# A helix and a strand against Mediator subunit 20

The starting design, a 73-residue minibinder, laid a helix across a hydrophobic surface of its target and paired its third strand with one of the target's own. That target was Mediator of RNA polymerase II transcription subunit 20, possibly a single domain of it. Every structure and binding outcome here was computed rather than measured.

Target sequence: MTITVLFCHSVCQWPVTESRTVQQTVEMLTRRIEVLGAVKAGNFCVDCETYQSTQTINSTKLVHLMHNSEQPLTCFGITDTGACLITDGQFEGIMQKLKGFYTPRKSARVESKGQRFELGDFLVKIGIVSIGPHTKGILVEVEYTPCIVVPDCWNLLHEFMQSFMGNQSPSLPTTLLSKQDMPVTPIDTMVQYLEHFNNFKKGSAGR

Starting binder: RPKSVDVYIPDAADLSPDIDIPPDVEIPLIFVQAKTDNLDAILNVLEVLDTLVDAKPQLKRVIIILRLRDPDD

This is the structural model for those sequences.
Amino acid sequence: MTITVLFCHSVCQWPVTESRTVQQTVEMLTRRIEVLGAVKAGNFCVDCETYQSTQTINSTKLVHLMHNSEQPLTCFGITDTGACLITDGQFEGIMQKLKGFYTPRKSARVESKGQRFELGDFLVKIGIVSIGPHTKGILVEVEYTPCIVVPDCWNLLHEFMQSFMGNQSPSLPTTLLSKQDMPVTPIDTMVQYLEHFNNFKKGSAGR
Amino acid sequence: RPKSVDVYIPDAADLSPDIDIPPDVEIPLIFVQAKTDNLDAILNVLEVLDTLVDAKPQLKRVIIILRLRDPDD
């Protein structure tokens, strides 16, 4: 699956093979980026809990409540239609008071958690994705911190990702080049995480 | 069903302090405030969030910025 990078932030899935565990793969990626000169710069966590309305008989409408340790005071709400809510951390507590109207879906909370690395103006986050107790894979997030607009940054970001990810780096989608004047916001990062989290959930549906 | 969802245009100090929204963004922003104990107002926000994009797929992203306020006590 080719992962589309929108704006200057890129979140992509690293495939885990039977020849390596998830932990061994993270160690390999860490060595690669440290050989390039990156240094550890703390930890991060991005998480998501999905709520479903209980008041609509045929509704499949979902609200994904997300948090990012990079914006610790903020709760993000994202719907499947693409509308976004930005609010503060009290909101999840209030959502729990709405149990008669919204309930968490049975799927467990999803998170990507790991270490942050700095290399010049690049910030790299290598995260292990889990759904409840089950490890599902690896997401790599790369940011070029000075960039505000995608056309200024994409070639640089893509070349940097190739330097440690090789053929696993995402491709630039040709259909989005005509719309590349949009500034990057934290919401764009969270939308990318949600898309990947949903893909991991689909991968857990056995035949 | 309460009708106490206020609409206001905040200045920069009313936004979340750890969110930086660049200027010149062409994204429809809807600013709302609700008291944390006014659950019907919060339900109305969630209903609006759920319905906003249904008819306008060519719009970029719609964002609701919700300021939570303490009760008057």
């Amino acid at each position: 699956m080719t992962i589309t990078v929108l704006f200057c932030h890129s979140v992509c899935q690293w495939p885990v093979t039977e020849s390596r565990t998830v932990q061994q793969t993270v160690e390999m990626l860490t060595r690669r980026i440290e050989v390039l000169g990156a240094v550890k710069a703390g930890n991060f966590c991005v998480d998501c809990e999905t709520y479903q309305s209980t008041q609509t008989i045929n509704s499949t409408k979902l609200v994904h409540l997300m948090h990012n340790s990079e914006q610790p005071l903020t709760c993000f709400g994202i719907t499947d239609t693409g509308a976004c809510l930005i609010t503060d951390g009290q909101f999840e507590g209030i959502m729990q008071k709405l149990k008669g109207f919204y309930t968490p879906r049975k799927s467990a909370r999803v998170e990507s958690k790991g270490q942050r690395f700095e290399l010049g103006d690049f910030l790299v986050k290598i995260g292990i994705v889990s759904i409840g107790p089950h490890t599902k894979g690896i997401l790599v997030e790369v940011e070029y911190t000075p960039c505000i607009v995608v056309p200024d940054c994409w070639n640089l970001l893509h070349e940097f990702m190739q330097s440690f990810m090789g053929n696993q780096s995402p491709s630039l989608p040709t259909t989005l080049l005509s719309k590349q004047d949009m500034p990057v916001t934290p919401i764009d990062t969270m939308v990318q995480y949600l898309e990947h989290f949903n893909n991991f959930k689909k991968g857990s549906a056995g035949r | 069903r309460p009708k106490s969802v206020d609409v206001y245009i905040p200045d920069a100090a009313d936004l979340s302090p750890d969110i930086d929204i660049p200027p010149d963004v062409e994204i429809p922003l809807i600013f709302v405030q609700a008291k944390t104990d006014n659950l019907d107002a919060i339900l109305n926000v969630l209903e609006v969030l759920d319905t906003l994009v249904d008819a306008k797929p060519q719009l970029k992203r719609v964002i609701i910025i919700l300021r939570l306020r303490d009760p008057d006590d």

The binder's Leu39, Ile42, Leu43 and Leu46 covered the target's Phe91, Ile94, Met95, Leu98, Phe101 and Tyr102. Binder Val62, Ile64 and Leu66 made backbone hydrogen bonds with target Cys84 through Thr87, and the loop around binder Asp18 reached target Leu73 and Thr74. Mutations always refer to the binder.

## The helix and the paired strand

Consider step 1, L49M + L68A. Leu49 had rested on the target's Thr79, Ala83, Cys84 and Leu85, and Leu68 on its Asp88, Gln90, Phe91 and Ile94. Predicted binding fell sharply. Met49 kept the same neighbours, but Ala68 made only a backbone hydrogen bond to target Asp88, and binder Leu46 lost target Phe91 and Met95. Shrinking residue 68 probably uncovered a hydrophobic patch, though methionine may share the blame.

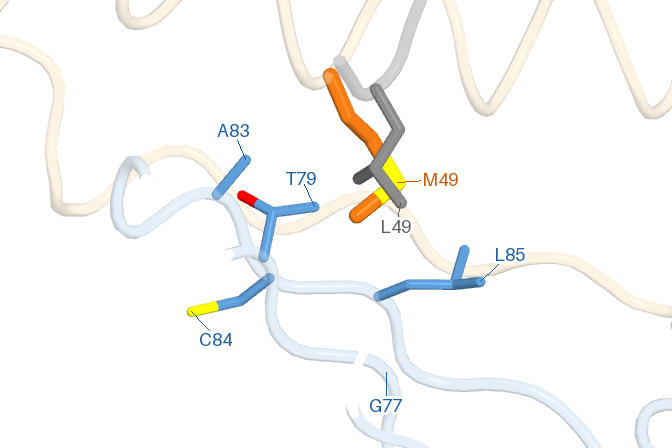
L49M near target Thr79, Ala83, Cys84 and Leu85, with the old side chain gray, the new one orange and the target blue. These views use one predicted model apiece and draw its polar contacts as dashes; the text follows the consensus of the predictions, so the two can differ.

Step 2 was L46G + I63V + L66I + D70N. Leu46 had touched the target's Phe91, Met95 and Tyr102, Ile63 its Ile86 and Ile187, and Leu66 its Thr87 and Phe91. Asp70 had no steady partner. Predicted binding went steeply downward, and the binder could not be placed reliably. Glycine is the natural suspect, since it removes a hydrophobic side chain and destabilizes helices.

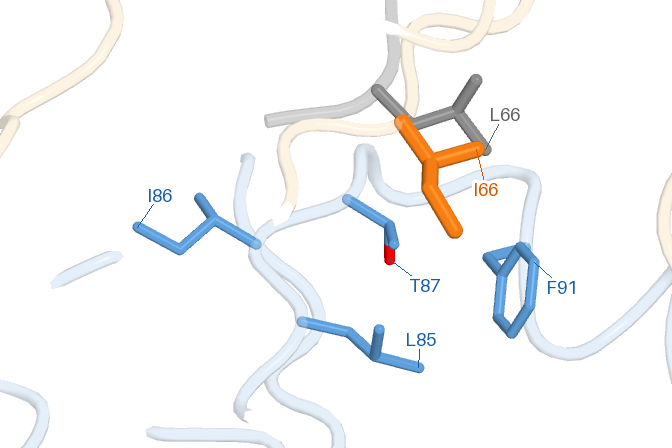
L66I beside target Leu85, Ile86, Thr87 and Phe91.

Step 3 combined I42L + D50P + K60F + I65L. Ile42 had lain against the target's Phe91 and Ile94, and Asp50 against its Lys61. Ile65 grazed target Ile86, while Lys60 had no regular contact. The change hurt modelled binding badly, leaving no trustworthy arrangement. Proline lacks a backbone amide hydrogen and may have disrupted the helix.

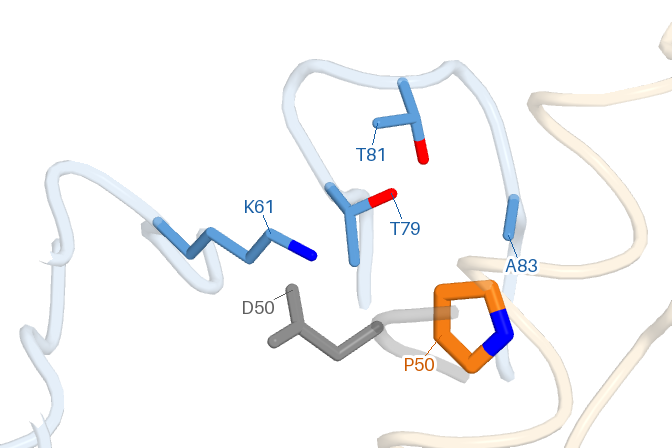
D50P, overlaid on the earlier pose, with target Lys61, Thr79, Thr81 and Ala83.

Step 4 brought L39E + L49T + L66I + L68I. Leu39 had touched target Leu98, Leu49 the patch around target Ala83, and Leu66 and Leu68 opposite sides of the contact around target Phe91. Versus the starting design, this variant was predicted to bind far more strongly, and it became the best design so far.

The binder shifted. Glu39 lay against target Lys97 and Leu98, Thr49 kept only target Ala83, and both isoleucines retained their partners. Binder Pro2 reached target Met182, while binder Ser16 lost its hydrogen bond to target Thr74. Glutamate may suit a lysine neighbour, and isoleucine favors strands, but no single mutation can take the credit.

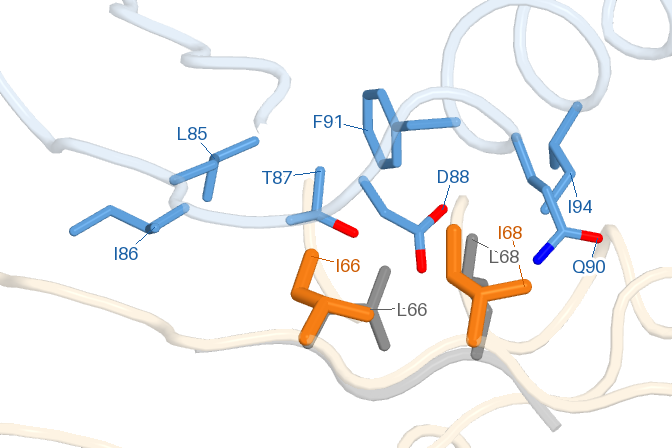
L68I and L66I along target Leu85 to Asp88, Gln90, Phe91 and Ile94.

## The edges of the interface

With those four mutations carried forward, consider step 5, R1Y + E39V. Arg1 had brushed target Asp181, and Glu39 had met target Lys97 and Leu98. Binding was expected to be much weaker. Val39 added target Ile94, but Tyr1 found no steady partner, and the shifted binder lost Pro2 and Ile27 from target Met182. Extra hydrophobic contact apparently did not make up for the losses.

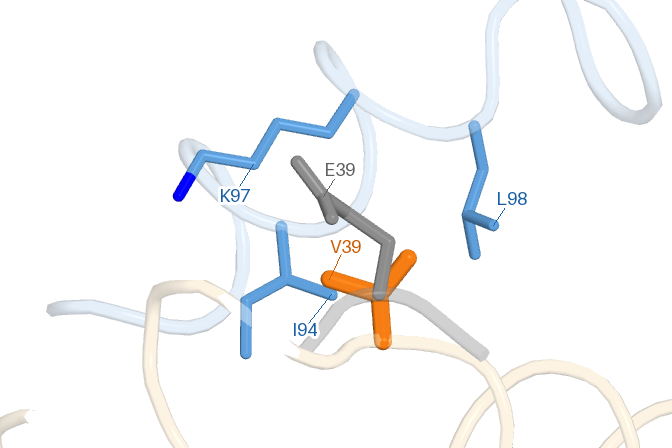
E39V beside target Ile94, Lys97 and Leu98.

Step 6 made T49N + D70E, where Thr49 had touched target Ala83 and Asp70 had skimmed target Gln90. The predicted direction was sharply downward, with no dependable placement. Asparagine is more polar than threonine and may fit poorly on this largely nonpolar patch.

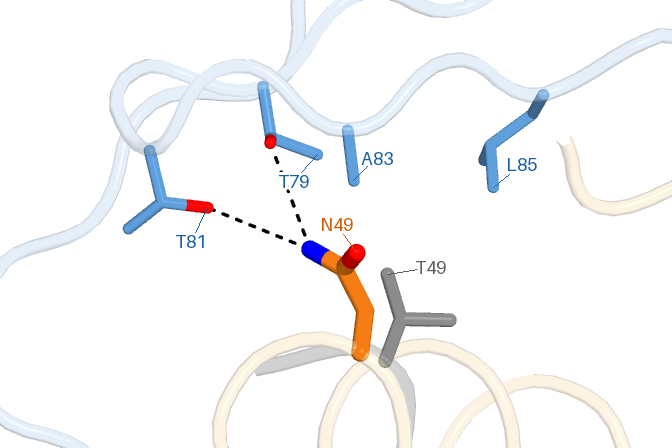
T49N among target Thr79, Thr81, Ala83 and Leu85.

Step 7 was K60I + R61S. Lys60 had grazed target Met182. Arg61 had leaned on the target's Cys84 and Ile187 and formed a salt bridge with its Asp188, despite the like charge of its Lys179 nearby. The change greatly harmed predicted binding, and the docking became uncertain. Serine has neither arginine's reach nor its charge, so losing the bridge is a plausible cause.

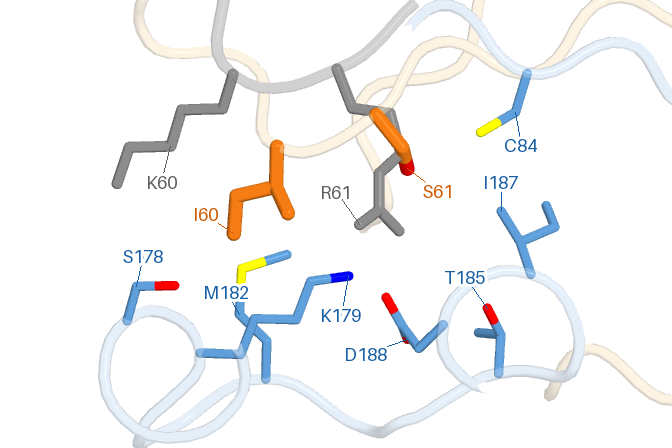
R61S and K60I near target Cys84, Lys179, Met182, Ile187 and Asp188.

Step 8 introduced V62Y + I68K. Val62 had paired through its backbone with target Cys84, and Ile68 had covered the patch around target Phe91 and Ile94. Against the best design so far, this was probably a far weaker binder, with no clear position on the target. Lysine would bring charge to a hydrophobic spot, and tyrosine might crowd the strand pairing.

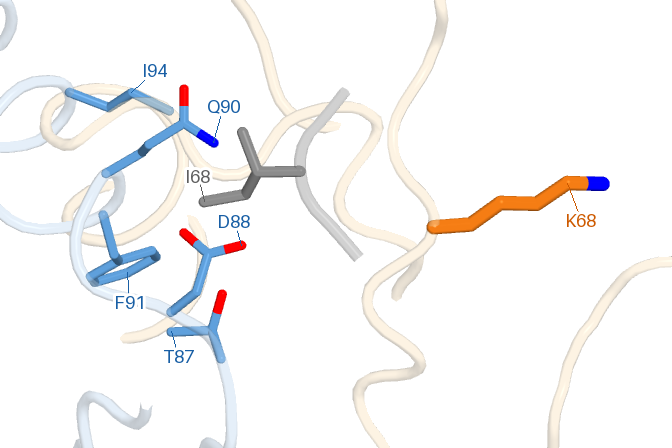
I68K, overlaid on the earlier pose, with target Asp88, Gln90, Phe91 and Ile94.

## The helix face and the loop before the strand

Consider step 9, P2A + I42K + L43M + L46V. Pro2 had touched the target's Met182, Ile42 its Phe91 and Ile94, Leu43 its Leu98 and Phe101, and Leu46 its Val63, Met95 and Tyr102. Modelled binding dropped heavily, and no credible complex emerged. Burying a lysine while reshaping its neighbours probably spoiled the helix's hydrophobic face.

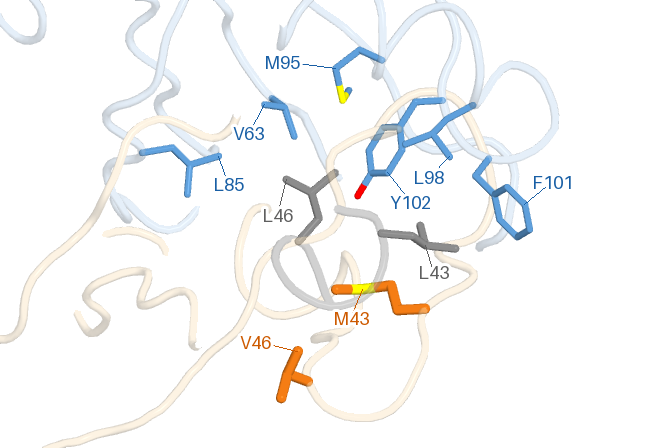
L46V and L43M, overlaid on the earlier pose, with target Val63, Met95, Leu98, Phe101 and Tyr102.

Step 10 joined P2R + I19L + L43A + R61E. Pro2 had sat on target Met182, Leu43 on target Leu98 and Phe101, and Arg61 had bridged to target Asp188. Ile19 had no steady contact. Predicted binding headed far downward, without a reliable fit. Glutamate could repel that aspartate, and alanine would leave much of the helix contact unfilled.

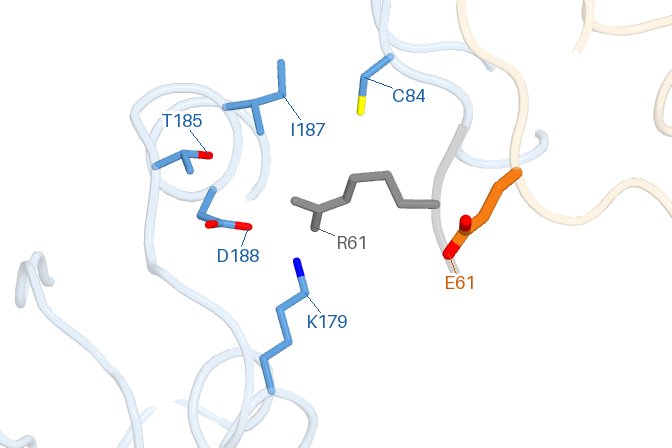
R61E, overlaid on the earlier pose, near target Cys84, Lys179, Ile187 and Asp188.

Step 11, L43F + V62A, again replaced the leucine on target Leu98 and Phe101, along with the valine paired to target Cys84. The change was very damaging to predicted binding, and the binder's position was unresolved. Phenylalanine may have been the wrong shape, or alanine may have weakened the strand.

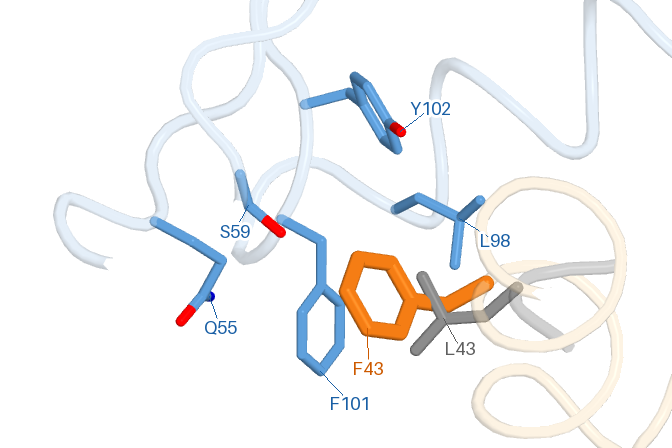
L43F near target Leu98, Phe101 and Tyr102.

Step 12 was E39L + R61N + I66L + I68L. Glu39 had touched target Lys97 and Leu98, Arg61 target Asp188, and both isoleucines target Phe91. Compared with the best design so far, the variant was expected to bind much more weakly. The three restored leucines kept those partners, but Asn61 held nothing steadily, and the binder shifted and lost its Pro2 and Ile27 contacts with target Met182. The missing salt bridge may have mattered, though the reversions cloud the picture.

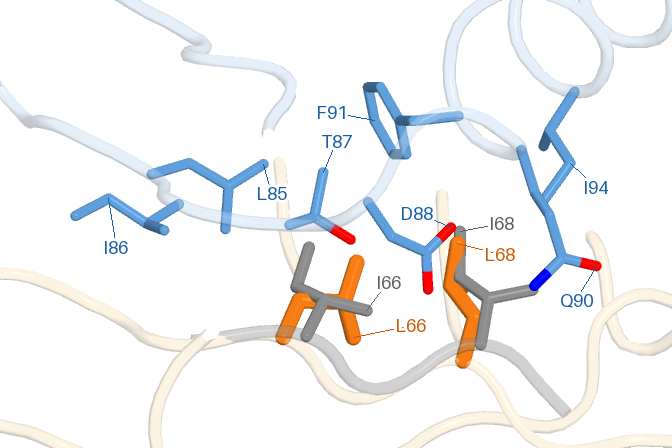
I68L and I66L along target Leu85 to Asp88, Phe91 and Ile94.

## The outer loops

Consider step 13, I27M + T36Q. Ile27 had rested on target Met182, while Thr36 only brushed target Gln90, Ile94 and Lys97. Predicted binding worsened greatly. Gln36 stayed just as marginal, Met27 had no steady partner, and binder Pro2 also left target Met182. Binder Asp18 gained hydrogen bonds to target Leu73 and Thr74, apparently a poor trade.

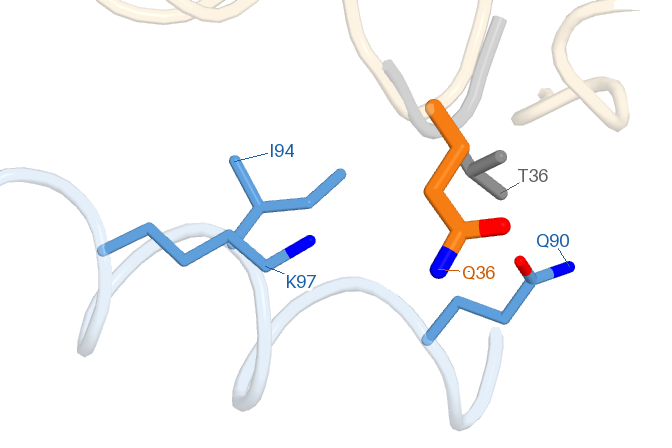
T36Q near target Gln90, Ile94 and Lys97.

Step 14 tried I27M + T36A + D54E + V62L. The old Ile27 had met target Met182, Thr36 had skimmed the area around target Ile94, Asp54 had no regular partner, and Val62 had paired with target Cys84. The computed trend in binding was strongly downward. Leu62 preserved the pairing, and Ala36 and Glu54 added nothing, but the binder shifted and Met27 moved to target Thr185. Both methionine variants thus lost the hold on target Met182, suggesting isoleucine suited it better.

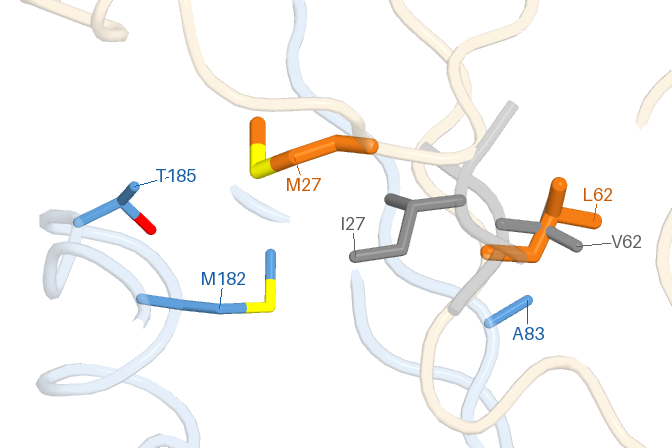
V62L and I27M with target Ala83, Met182 and Thr185.

## Where helix and strand meet

Step 15 made L46M + D70S. Leu46 had nestled against target Val63, Met95 and Tyr102, and Asp70 had lightly touched target Gln90. The change severely hurt predicted binding and left no convincing pose. Methionine is also hydrophobic, so the site may need leucine's branched shape, although an effect of Ser70 cannot be excluded.

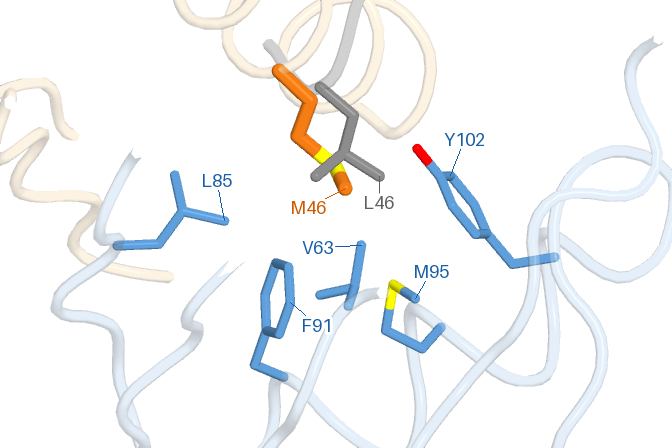
L46M among target Val63, Leu85, Phe91, Met95 and Tyr102.

Step 16 was T49L + I66L. Thr49 had touched only target Ala83, and Ile66 had met target Thr87 and Phe91 while pairing along the strand. Versus the best design so far, this variant was probably the stronger binder, and it took over that role.

Leu49 again spread over target Thr79, Ala83, Cys84 and Leu85, while Leu66 kept the same partners. Binder Leu46 regained target Phe91, and Ile68 added a backbone hydrogen bond to target Asp88. Fuller packing at 49 is the likeliest explanation, though the two mutations were not separated.

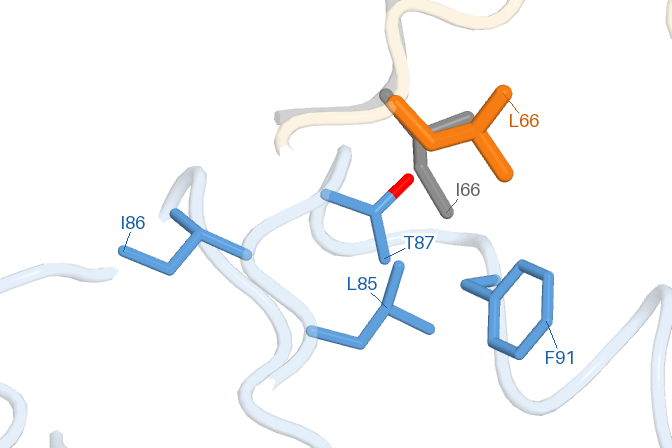
I66L beside target Leu85, Ile86, Thr87 and Phe91.

On that new background, consider step 17, E47P + V53L + I64Y + L66I. Glu47 had formed a salt bridge with target Lys61, and Val53 had touched target Thr81. Ile64 and Leu66 had paired along the strand, covering target Leu85 and Phe91 respectively. Predicted binding was far poorer. The backbone pairing survived, but Pro47 lost the bridge, Leu53 moved to target Lys61, Val63 and Tyr102, and binder Ile42 and Ile66 came away from target Phe91. Proline may have distorted the helix and helped displace the binder.

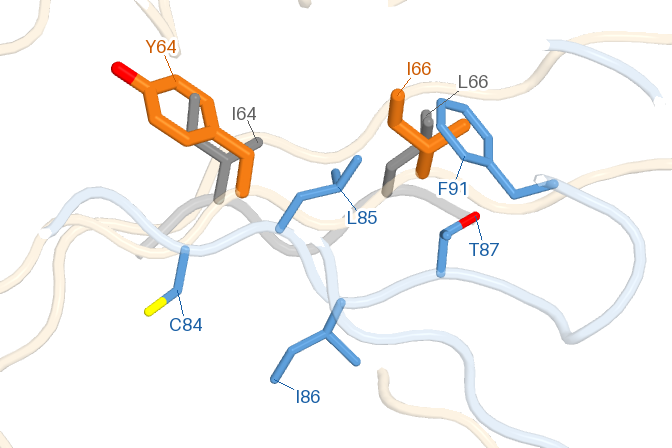
L66I and I64Y along target Cys84 to Thr87 and Phe91.

Step 18 combined V45I + L46R + D50N + R67F. Leu46 had covered target Phe91, Met95 and Tyr102, and Asp50 had bridged to target Lys61. Val45 grazed target Leu85, and Arg67 target Asp88. Predicted binding turned sharply downward, with no reliable placement. Arginine would put a charge in the hydrophobic centre, while asparagine gives up the salt bridge.

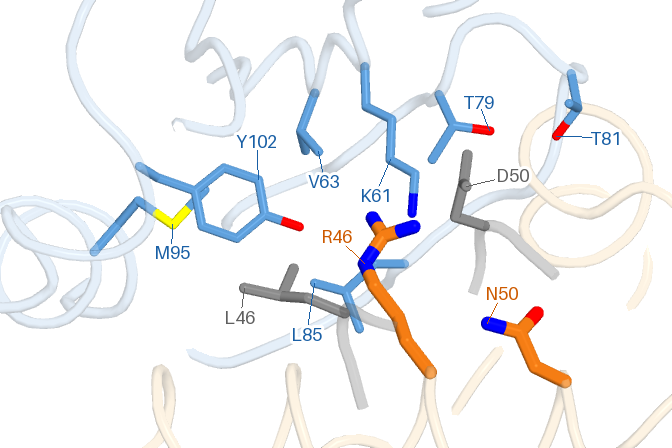
L46R and D50N, overlaid on the earlier pose, with target Lys61, Val63, Leu85, Met95 and Tyr102.

## What this target wants

The best design overall came from step 16 and differed from the start only by L39E + L68I. It was predicted to bind far better than the starting design, with a confidently modelled interface.

Final binder: RPKSVDVYIPDAADLSPDIDIPPDVEIPLIFVQAKTDNEDAILNVLEVLDTLVDAKPQLKRVIIILRIRDPDD

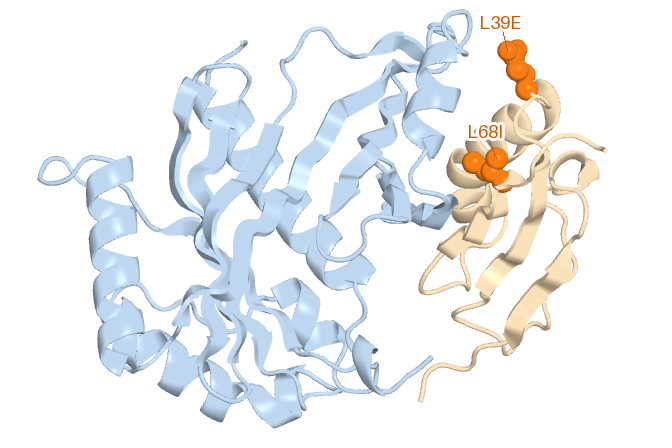
The final complex, with the target pale blue, the binder pale orange and side chains that differ from the start as orange spheres.

The predictions favor a branched hydrophobic face on the binder's helix: Ile42, Leu43 and Leu46 over the target's surface from Phe91 to Tyr102, and Leu49 over its Ala83 and Leu85. Alongside, binder Val62, Ile64 and Leu66 should pair with the target's strand, with Ile68 covering target Phe91 and Ile94. Glu39 and Ile68 were favored together, and their separate contributions remain unknown.

Around this core, the models favor acidic binder residues at 47 and 50 facing target Lys61, arginine at binder position 61 facing target Asp188, and binder Pro2 and Ile27 on target Met182. Regaining contacts through the binder's Asp18 loop never rescued a variant.

Because mutations always came in groups, the cautions are inferences. The predictions argue against proline or glycine within the helix, charged or very small side chains on the hydrophobic patches, and any replacement tried for binder Leu43, Leu46 or Arg61.